# Side chains at a minibinder interface

The starting design is a 68-residue minibinder set against a DUF6968 domain-containing protein from Phenylobacterium. Every structure here is predicted, and every binding outcome is computed from those structures rather than measured.

Target sequence: MIILERTFNSDGGDSILLEVSKPEPDEADFRCSFRLIRPDGVREGYAMGVDSLQALLLALQKAHINLLAYRRDSGRQVQWLEMQDLGLPLPPYVTASDFDALPD

Starting design: GEIVTVRAQVISLDGDSMIVEVEMPEKDFNDEDKLNEKAKERAEEIAKELGLKPKPWHLQEVLYYSKR

Folding the sequences together gives this model.
Amino acid sequence: MIILERTFNSDGGDSILLEVSKPEPDEADFRCSFRLIRPDGVREGYAMGVDSLQALLLALQKAHINLLAYRRDSGRQVQWLEMQDLGLPLPPYVTASDFDALPD
Amino acid sequence: GEIVTVRAQVISLDGDSMIVEVEMPEKDFNDEDKLNEKAKERAEEIAKELGLKPKPWHLQEVLYYSKR
């Protein structure tokens, strides 16, 4: 069921694993689920799409935002290949700089 | 003019997402800025009804639309 994976480096020698599952039919749409296996626990999520490809792309966007929110909120390092850019897509109205400050 | 119902997915900067439906003039459904504004307003309404803290929502993608 897992079709895609990526490992991200965190501080202290820790890592975060993203696992993305095969998009599956869900009524008239598709659902793509993912897991983020973090040092503090597992976070699960999903996205919907009109076909399997859209569901996958939107799940990757949501996983990306979850990683950036974790980095912002925990203060932990999250990098891919030692880069701050995690190599994942973002929605059209969201930028990486939107995560530079904690929400009040 | 005709009214279309647009079903879209929106997301917040803490990683929460939801699907919303908004009505808009058919001439406007391809205008991403107008759709983002309507979807954001609708998401804020739903979040308030659910007791969630106020937070900005952003359009991810249109899932589909239908004419009235």
């Amino acid at each position: 069921m897992i079709i895609l994976e990526r490992t991200f480096n965190s501080d202290g020698g820790d890592s975060i694993l993203l696992e993305v599952s095969k998009p599956e039919p869900d009524e008239a749409d598709f659902r793509c689920s993912f897991r983020l296996i973090r040092p503090d626990g597992v976070r699960e999520g999903y996205a919907m799409g009109v076909d399997s490809l859209q569901a996958l792309l939107l799940a990757l966007q949501k996983a990306h935002i979850n990683l950036l929110a974790y980095r912002r909120d925990s203060g932990r390092q999250v990098q891919w290949l030692e880069m701050q850019d995690l190599g994942l897509p973002l929605p059209p109205y969201v930028t990486a700089s939107d995560f530079d400050a904690l929400p009040d | 003019g005709e009214i279309v119902t647009v079903r879209a997915q929106v997301i917040s900067l803490d990683g929460d997402s939801m699907i919303v439906e908004v009505e808009m003039p058919e001439k406007d459904f391809n205008d991403e800025d107008k759709l983002n504004e309507k979807a954001k307003e609708r998401a804020e309404e739903i979040a308030k009804e659910l007791g969630l803290k106020p937070k900005p929502w952003h359009l991810q993608e249109v899932l589909y639309y239908s004419k009235r």

The binder's first two strands and their connecting loop run from target Asp29 and Met48, across a helix bearing Lys62 and Ile65, to Arg72. Its third strand meets target Gln54, Leu58 and Gln61, while its helix rests against target Tyr93. Each candidate makes substitutions in the template, the best binder so far.

## Candidate 1

Phenylalanine goes in place of Val22, a second-strand residue without steady target contact, and histidine in place of helix residue Asn36, which touches target Tyr93. Swapped into the template, the pair is predicted to boost binding and is carried forward.

His36 still meets Tyr93, and binder Leu63 reaches target Met48, although two backbone hydrogen bonds to Tyr93 disappear. Histidine's ring may suit its aromatic neighbour, or Phe22, also off the interface, may act through the fold.

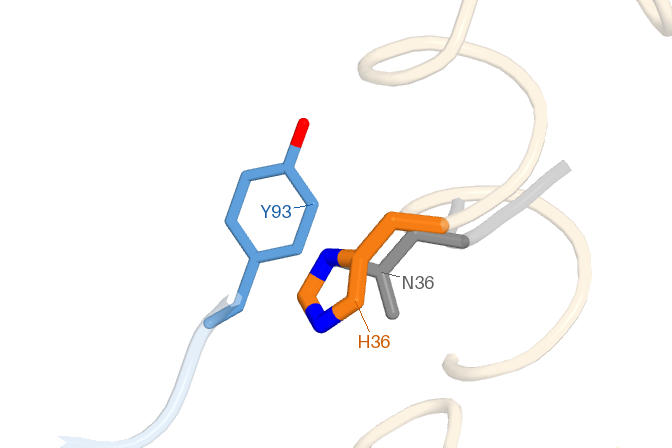
Histidine in place of Asn36 beside target Tyr93, with the old side chain gray, the new one orange and the target blue. Only one of the repeated predictions is pictured each time, with dashes for its possible hydrogen bonds; some don't hold up in repeat predictions, and the text doesn't count them.

## Candidate 2

The third strand takes phenylalanine in place of Gln60, proline in place of Glu61 and alanine in place of Leu63. Gln60 hydrogen-bonds to target Gln61 and the Leu58 backbone; the other two touch target Leu58 and Met48, respectively. For this binder, the combination greatly hinders predicted binding.

Phe60 and Pro61 reach target Pro91, but both hydrogen bonds and position 63's contact vanish. Nonpolar contact probably compensates poorly, and proline may distort the strand.

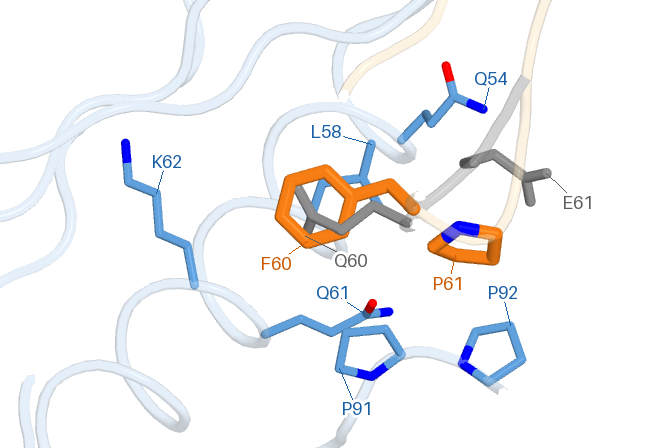
Phenylalanine in place of Gln60 and proline in place of Glu61, near target Leu58, Gln61 and Pro91.

## Candidate 3

Leucine goes in place of helix residue Glu32, which grazes target Tyr93, and tyrosine in place of third-strand His58, which contacts target Val94. The modelled outcome is a more stable complex, and this becomes the template.

Leu32 lies against target Pro92 and Tyr93, Tyr58 spans Tyr93 and Val94, and binder Asp33 regains its backbone hydrogen bond to Tyr93. Both substitutions plausibly help cover this largely nonpolar target loop.

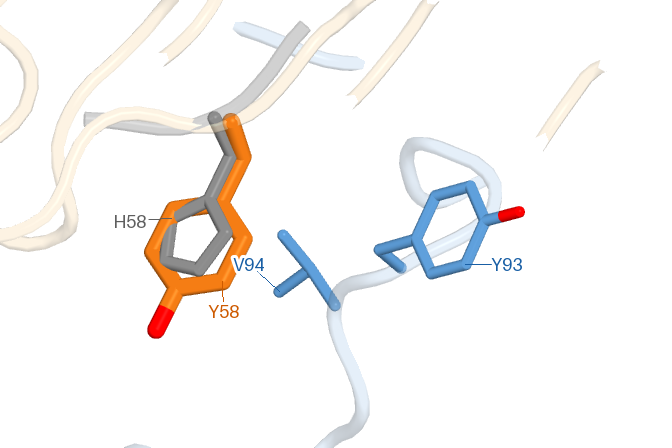
Tyrosine in place of His58, beside target Tyr93 and Val94.

## Candidate 4

Methionine in place of Gly1 and glutamate in place of Leu52 alter loop positions without steady target contact. Glycine in place of Glu61 removes a side chain touching target Leu58. Given these substitutions, the variant is expected to surpass the template, and replaces it.

Met1 and Glu52 stay off the interface. Gly61 only skims the target, but binder Leu63 now meets target Met48 and Gly49, perhaps because the strand settles more comfortably.

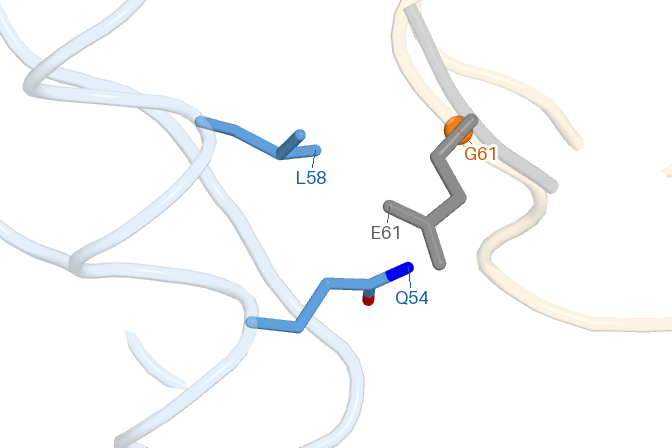
Glycine in place of Glu61, near target Gln54 and Leu58.

## Candidate 5

Alanine goes in place of second-strand Gly15, which brushes target Lys62, Ile65 and Asn66, and threonine in place of Val62, whose backbone hydrogen-bonds to target Gln54. This yields a binder predicted to grip more firmly, so both are kept.

Ala15 nestles against Ile65 and Asn66, its methyl group possibly filling a small gap, while Thr62 preserves the backbone bond. Binder Asp14 gains a salt bridge to target Arg72, though it also approaches the like-charged Asp73.

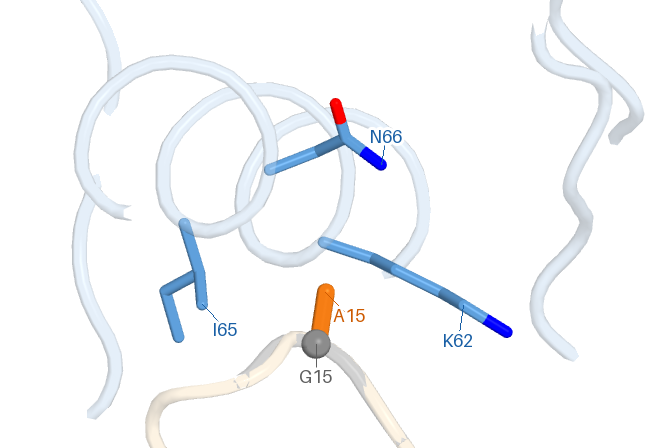
Alanine in place of Gly15, beside target Lys62, Ile65 and Asn66.

## Candidate 6

Leucine goes in place of first-strand Arg7, which pairs with target Asp29; isoleucine in place of Leu32, against target Pro92 and Tyr93; and glutamine in place of third-strand Tyr64, which grazes target Val50. The predicted call is reduced binding.

Ile32 keeps Tyr93, adding a backbone hydrogen bond, but loses Pro92. Neither Leu7 nor Gln64 makes steady contact. The missing salt bridge is one likely cost.

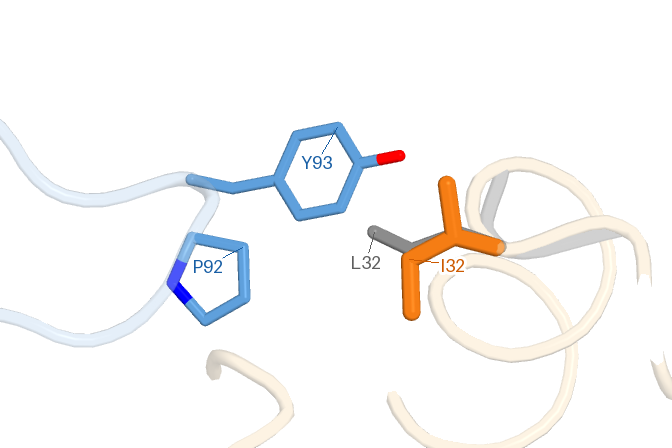
Isoleucine in place of Leu32, beside target Pro92 and Tyr93.

## Candidate 7

Phenylalanine goes in place of third-strand Leu59, which skims target Pro91 and Pro92, and arginine in place of Gln60, hydrogen-bonded to target Leu58 and Gln61. Swapped into the template, they severely impair predicted binding.

Phe59 remains peripheral. Arg60 keeps the Leu58 bond but loses Gln61, and contacts with target Ala47 and Met48 drop away elsewhere. The bulkier pair may disturb how the sheet sits.

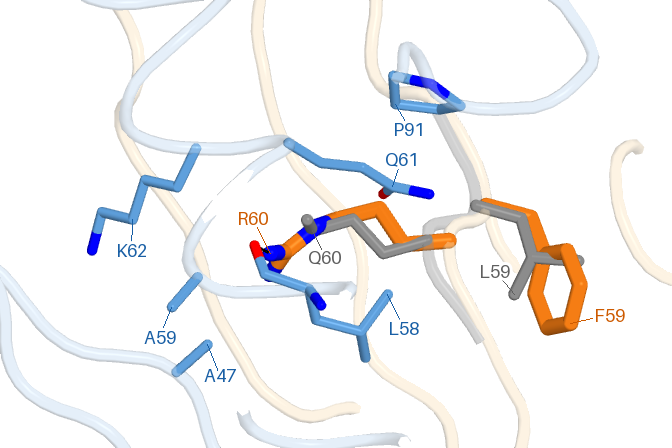
Arginine in place of Gln60 and phenylalanine in place of Leu59, near target Leu58, Gln61 and Pro91.

## Candidate 8

Isoleucine goes in place of loop residue Leu13, lodged against target Val94, Asp98 and Phe99, and alanine in place of Leu63, against target Met48 and Gly49. For this binder, the pair is computed to hinder binding greatly.

Ile13 retains only Phe99 and a backbone hydrogen bond to target Arg72, while Ala63 loses contact. Leucine's shape and reach probably matter at one or both sites.

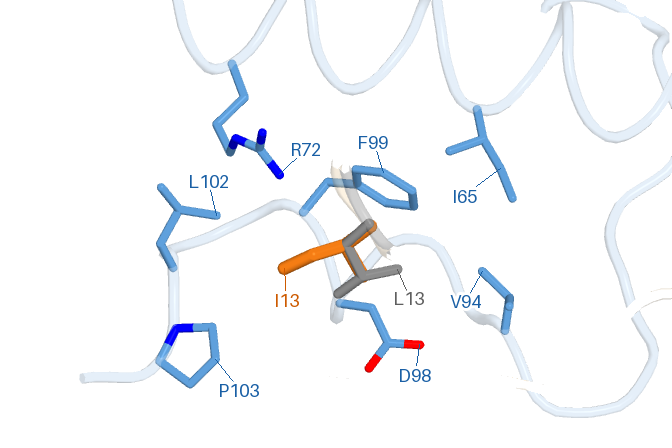
Isoleucine in place of Leu13, among target Arg72, Val94, Asp98 and Phe99.

## Candidate 9

Leucine goes in place of loop residue Asp14, the partner of target Arg72, and asparagine in place of Leu59, at the edge of target Pro91 and Pro92. The predicted outcome is a much less stable complex.

Both new residues make only glancing contact, and the salt bridge is gone. Binder Leu32 also loses its hold on target Pro92 and Tyr93, suggesting a wider disturbance.

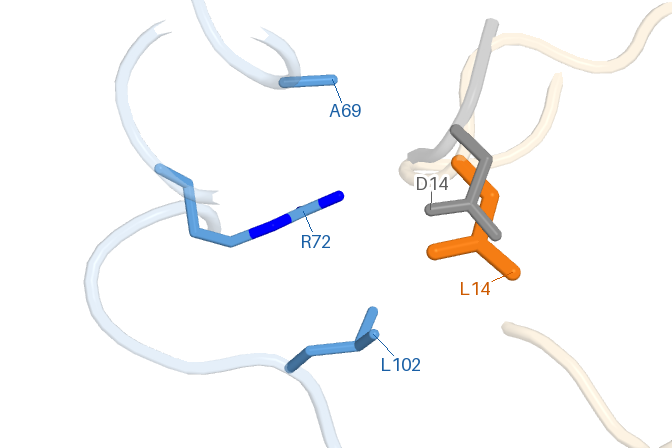
Leucine in place of Asp14, near target Ala69, Arg72 and Leu102.

## Candidate 10

The third strand takes glutamate in place of Leu59, proline in place of Gln60 and histidine in place of Leu63, along a stretch meeting target Pro91, Gln61, Leu58 and Met48. The variant is expected to fall far short of the template in binding.

The pose shifts, all three new residues merely brush the target, and binder Arg7 trades target Asp29 for Glu27. Proline cannot supply glutamine's hydrogen bonds, which may unseat the strand.

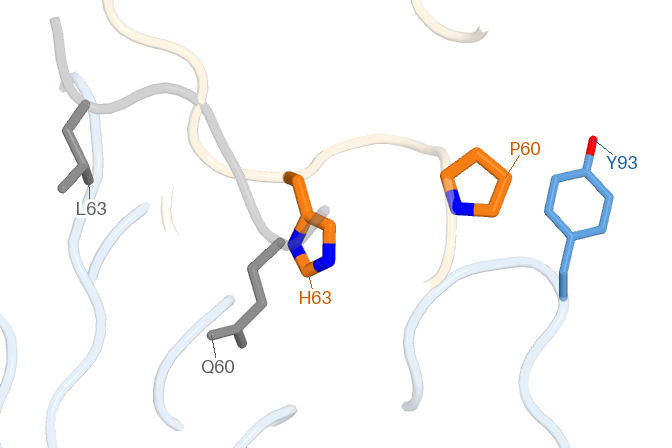
Proline in place of Gln60 and histidine in place of Leu63, with target Tyr93 and the old binder laid onto the new pose.

## Candidate 11

The second strand takes histidine in place of Ala15, against target Ile65 and Asn66, and valine in place of Ile19, against target Met48. This yields a binder modelled to grip far less firmly.

His15 keeps both neighbours, but binder Asp14 loses its salt bridge and Val19 scarcely reaches Met48. Histidine may displace the adjacent loop, and valine may be too short.

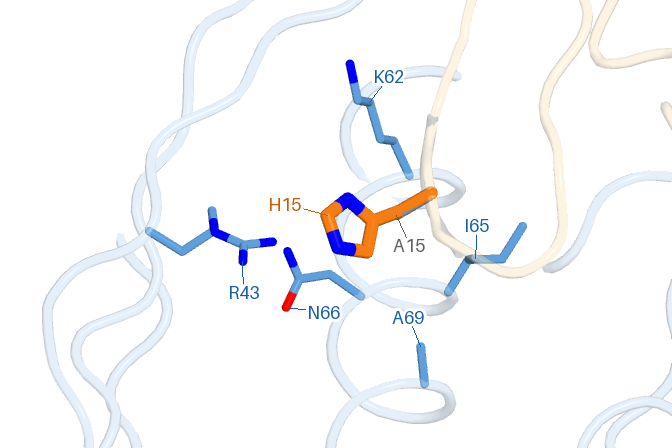
Histidine in place of Ala15, near target Lys62, Ile65 and Asn66.

## Candidate 12

Glutamate goes in place of Asp33, hydrogen-bonded to target Tyr93; alanine in place of Tyr58, covering target Tyr93 and Val94; and valine in place of Gln60, bonded to target Leu58 and Gln61. The prediction is sharply reduced binding.

Glu33 and Val60 barely reach the target, and Ala58 has no steady contact. Losing hydrogen bonds and aromatic cover together probably explains the drop.

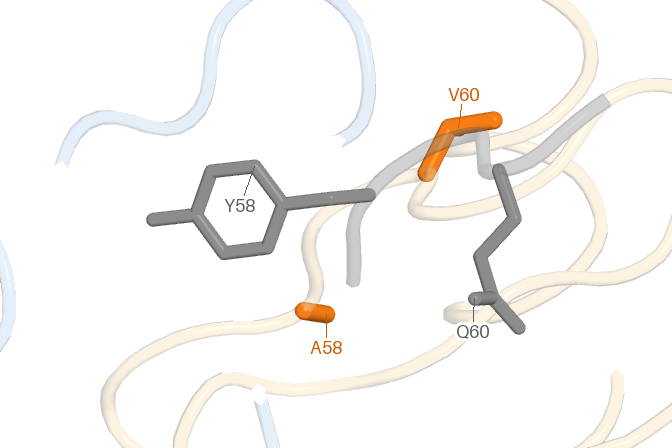
Valine in place of Gln60 and alanine in place of Tyr58, with the old binder laid onto the new pose.

## Candidate 13

Glycine goes in place of Ala15, beside target Ile65 and Asn66, and glutamine in place of His36, beside target Tyr93. Swapped into the template, these impair predicted binding.

Gln36 still meets Tyr93, but Gly15 makes only faint contact and binder Asp14 loses its salt bridge. That bridge is absent with both glycine and histidine at position 15, suggesting alanine helps position the loop.

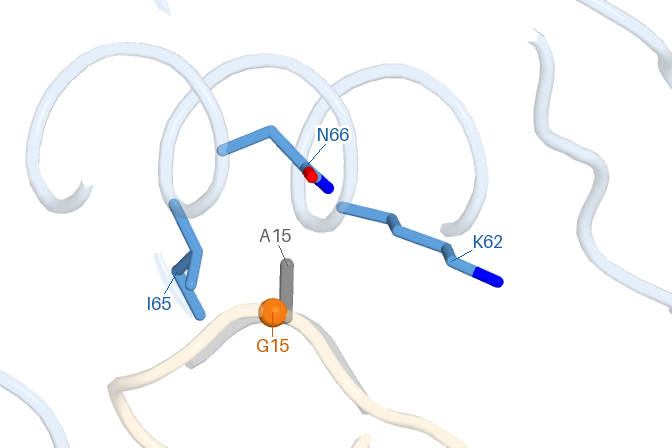
Glycine in place of Ala15, beside target Lys62, Ile65 and Asn66.

## Candidate 14

Tryptophan goes in place of first-strand Ile11, which rests on target Lys62 and Ile65, and isoleucine in place of Asp33, hydrogen-bonded to target Tyr93. For this binder, the pair strongly hinders predicted binding.

The modelled placement is too uncertain to read contacts from. Crowding by tryptophan and loss of aspartate's hydrogen bonding remain only possibilities.

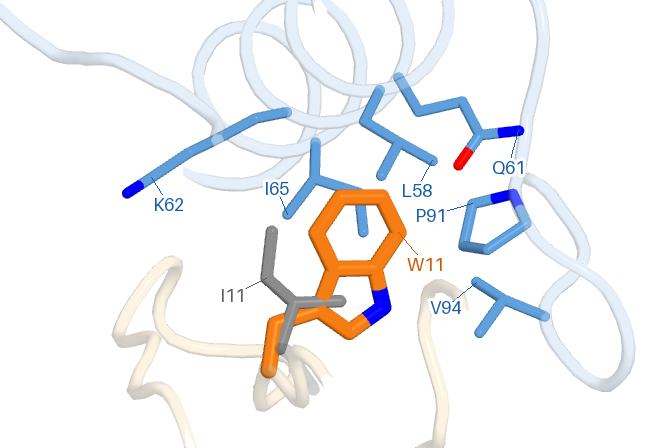
Tryptophan in place of Ile11, with target Leu58, Lys62 and Ile65.

## Candidate 15

Phenylalanine goes in place of first-strand Gln9, which touches target Ala47, Met48 and Leu58 and hydrogen-bonds to the Met48 backbone. Glutamine goes in place of Thr62, backbone-bonded to target Gln54. The computed outcome is a less stable complex.

The new Gln62 keeps its bond, but Phe9 loses both Ala47 and the hydrogen bond, and binder Leu63 leaves Met48. The target's backbone here probably favors a polar partner.

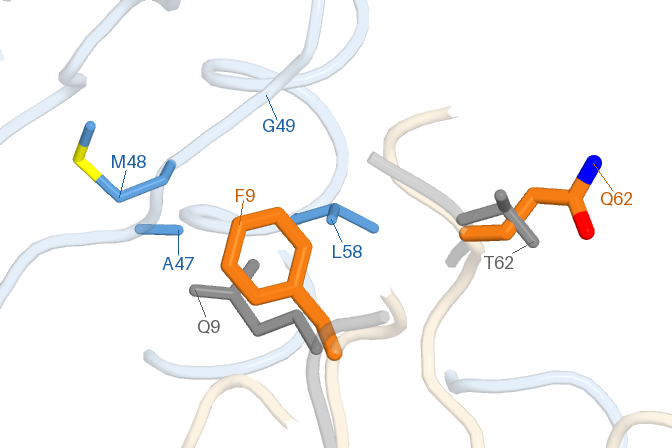
Phenylalanine in place of Gln9 and glutamine in place of Thr62, near target Ala47, Met48 and Leu58.

## Candidate 16

Isoleucine goes in place of Leu32, against target Pro92 and Tyr93, and proline in place of Leu59, which grazes target Pro91 and Pro92. Given both, binding is expected to fall short of the template's.

Both new residues touch only lightly, and binder Asp33 loses its backbone bond to Tyr93. Isoleucine's branching may fit less well, or proline may bend the strand.

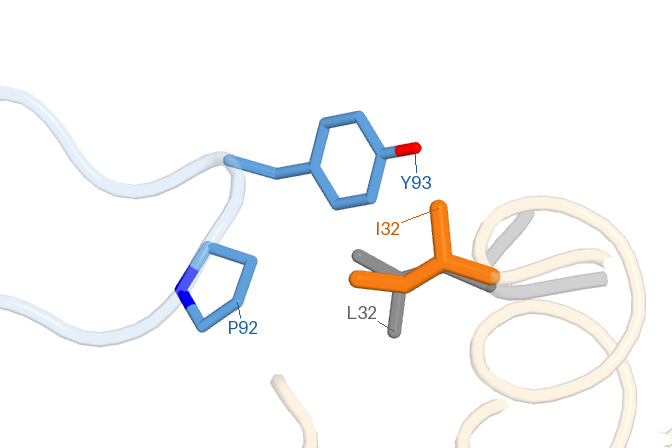
Isoleucine in place of Leu32, near target Pro92 and Tyr93.

## Candidate 17

Isoleucine goes in place of Tyr58, against target Tyr93 and Val94, and valine in place of Gly61, which skims target Gln54 and Leu58. This yields a binder predicted to grip much less firmly.

Ile58 keeps both partners and Val61 meets target Leu58, yet binder Gln9 loses its hydrogen bond and binder Leu13 leaves Val94. Bulk at position 61 may lever neighbouring strands away, consistent with candidate 4.

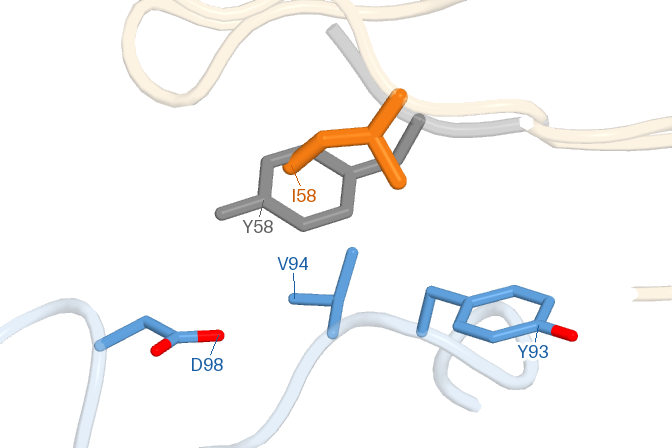
Isoleucine in place of Tyr58, beside target Tyr93, Val94 and Asp98.

## What this target wants

The best design is candidate 5, predicted to bind far better than the start, with a confidently modelled interface. It carries Met1, Ala15, Phe22, Leu32, His36, Glu52, Tyr58, Gly61 and Thr62.

Final design: MEIVTVRAQVISLDADSMIVEFEMPEKDFNDLDKLHEKAKERAEEIAKELGEKPKPWYLQGTLYYSKR

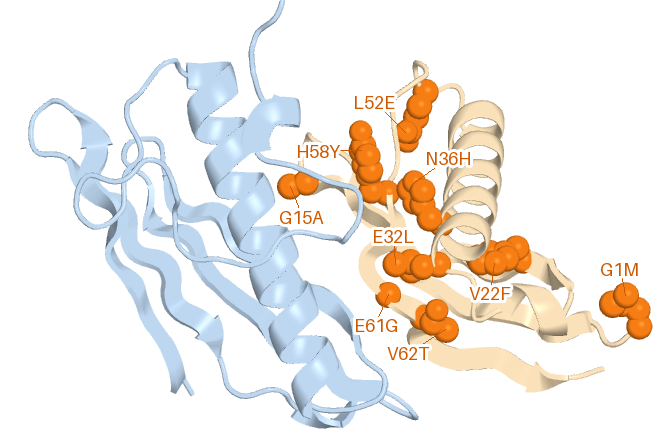
The final complex, with the target pale blue, the binder pale orange and side chains differing from the start as orange spheres.

Substitutions always come in groups here, so individual preferences are inferences. The predictions favor surrounding the target's Pro92 to Val94 loop with leucines at binder positions 13 and 32 and rings at 36 and 58. They also favor nonpolar binder residues elsewhere: Ile19 and Leu63 against target Met48, and Ile11 and a small Ala15 against target Ile65.

The favored polar contacts are salt bridges from binder Arg7 and Asp14 to target Asp29 and Arg72, and hydrogen bonds from binder Gln9 to target Met48, binder Asp33 to target Tyr93, and binder Gln60 to target Leu58 and Gln61.

The predictions disfavor bulk at binder positions 11, 15 and 61, shortened side chains at 19 and 63, and proline in the third strand. They especially favor keeping Gln60, since every candidate that replaces it is predicted to bind far worse.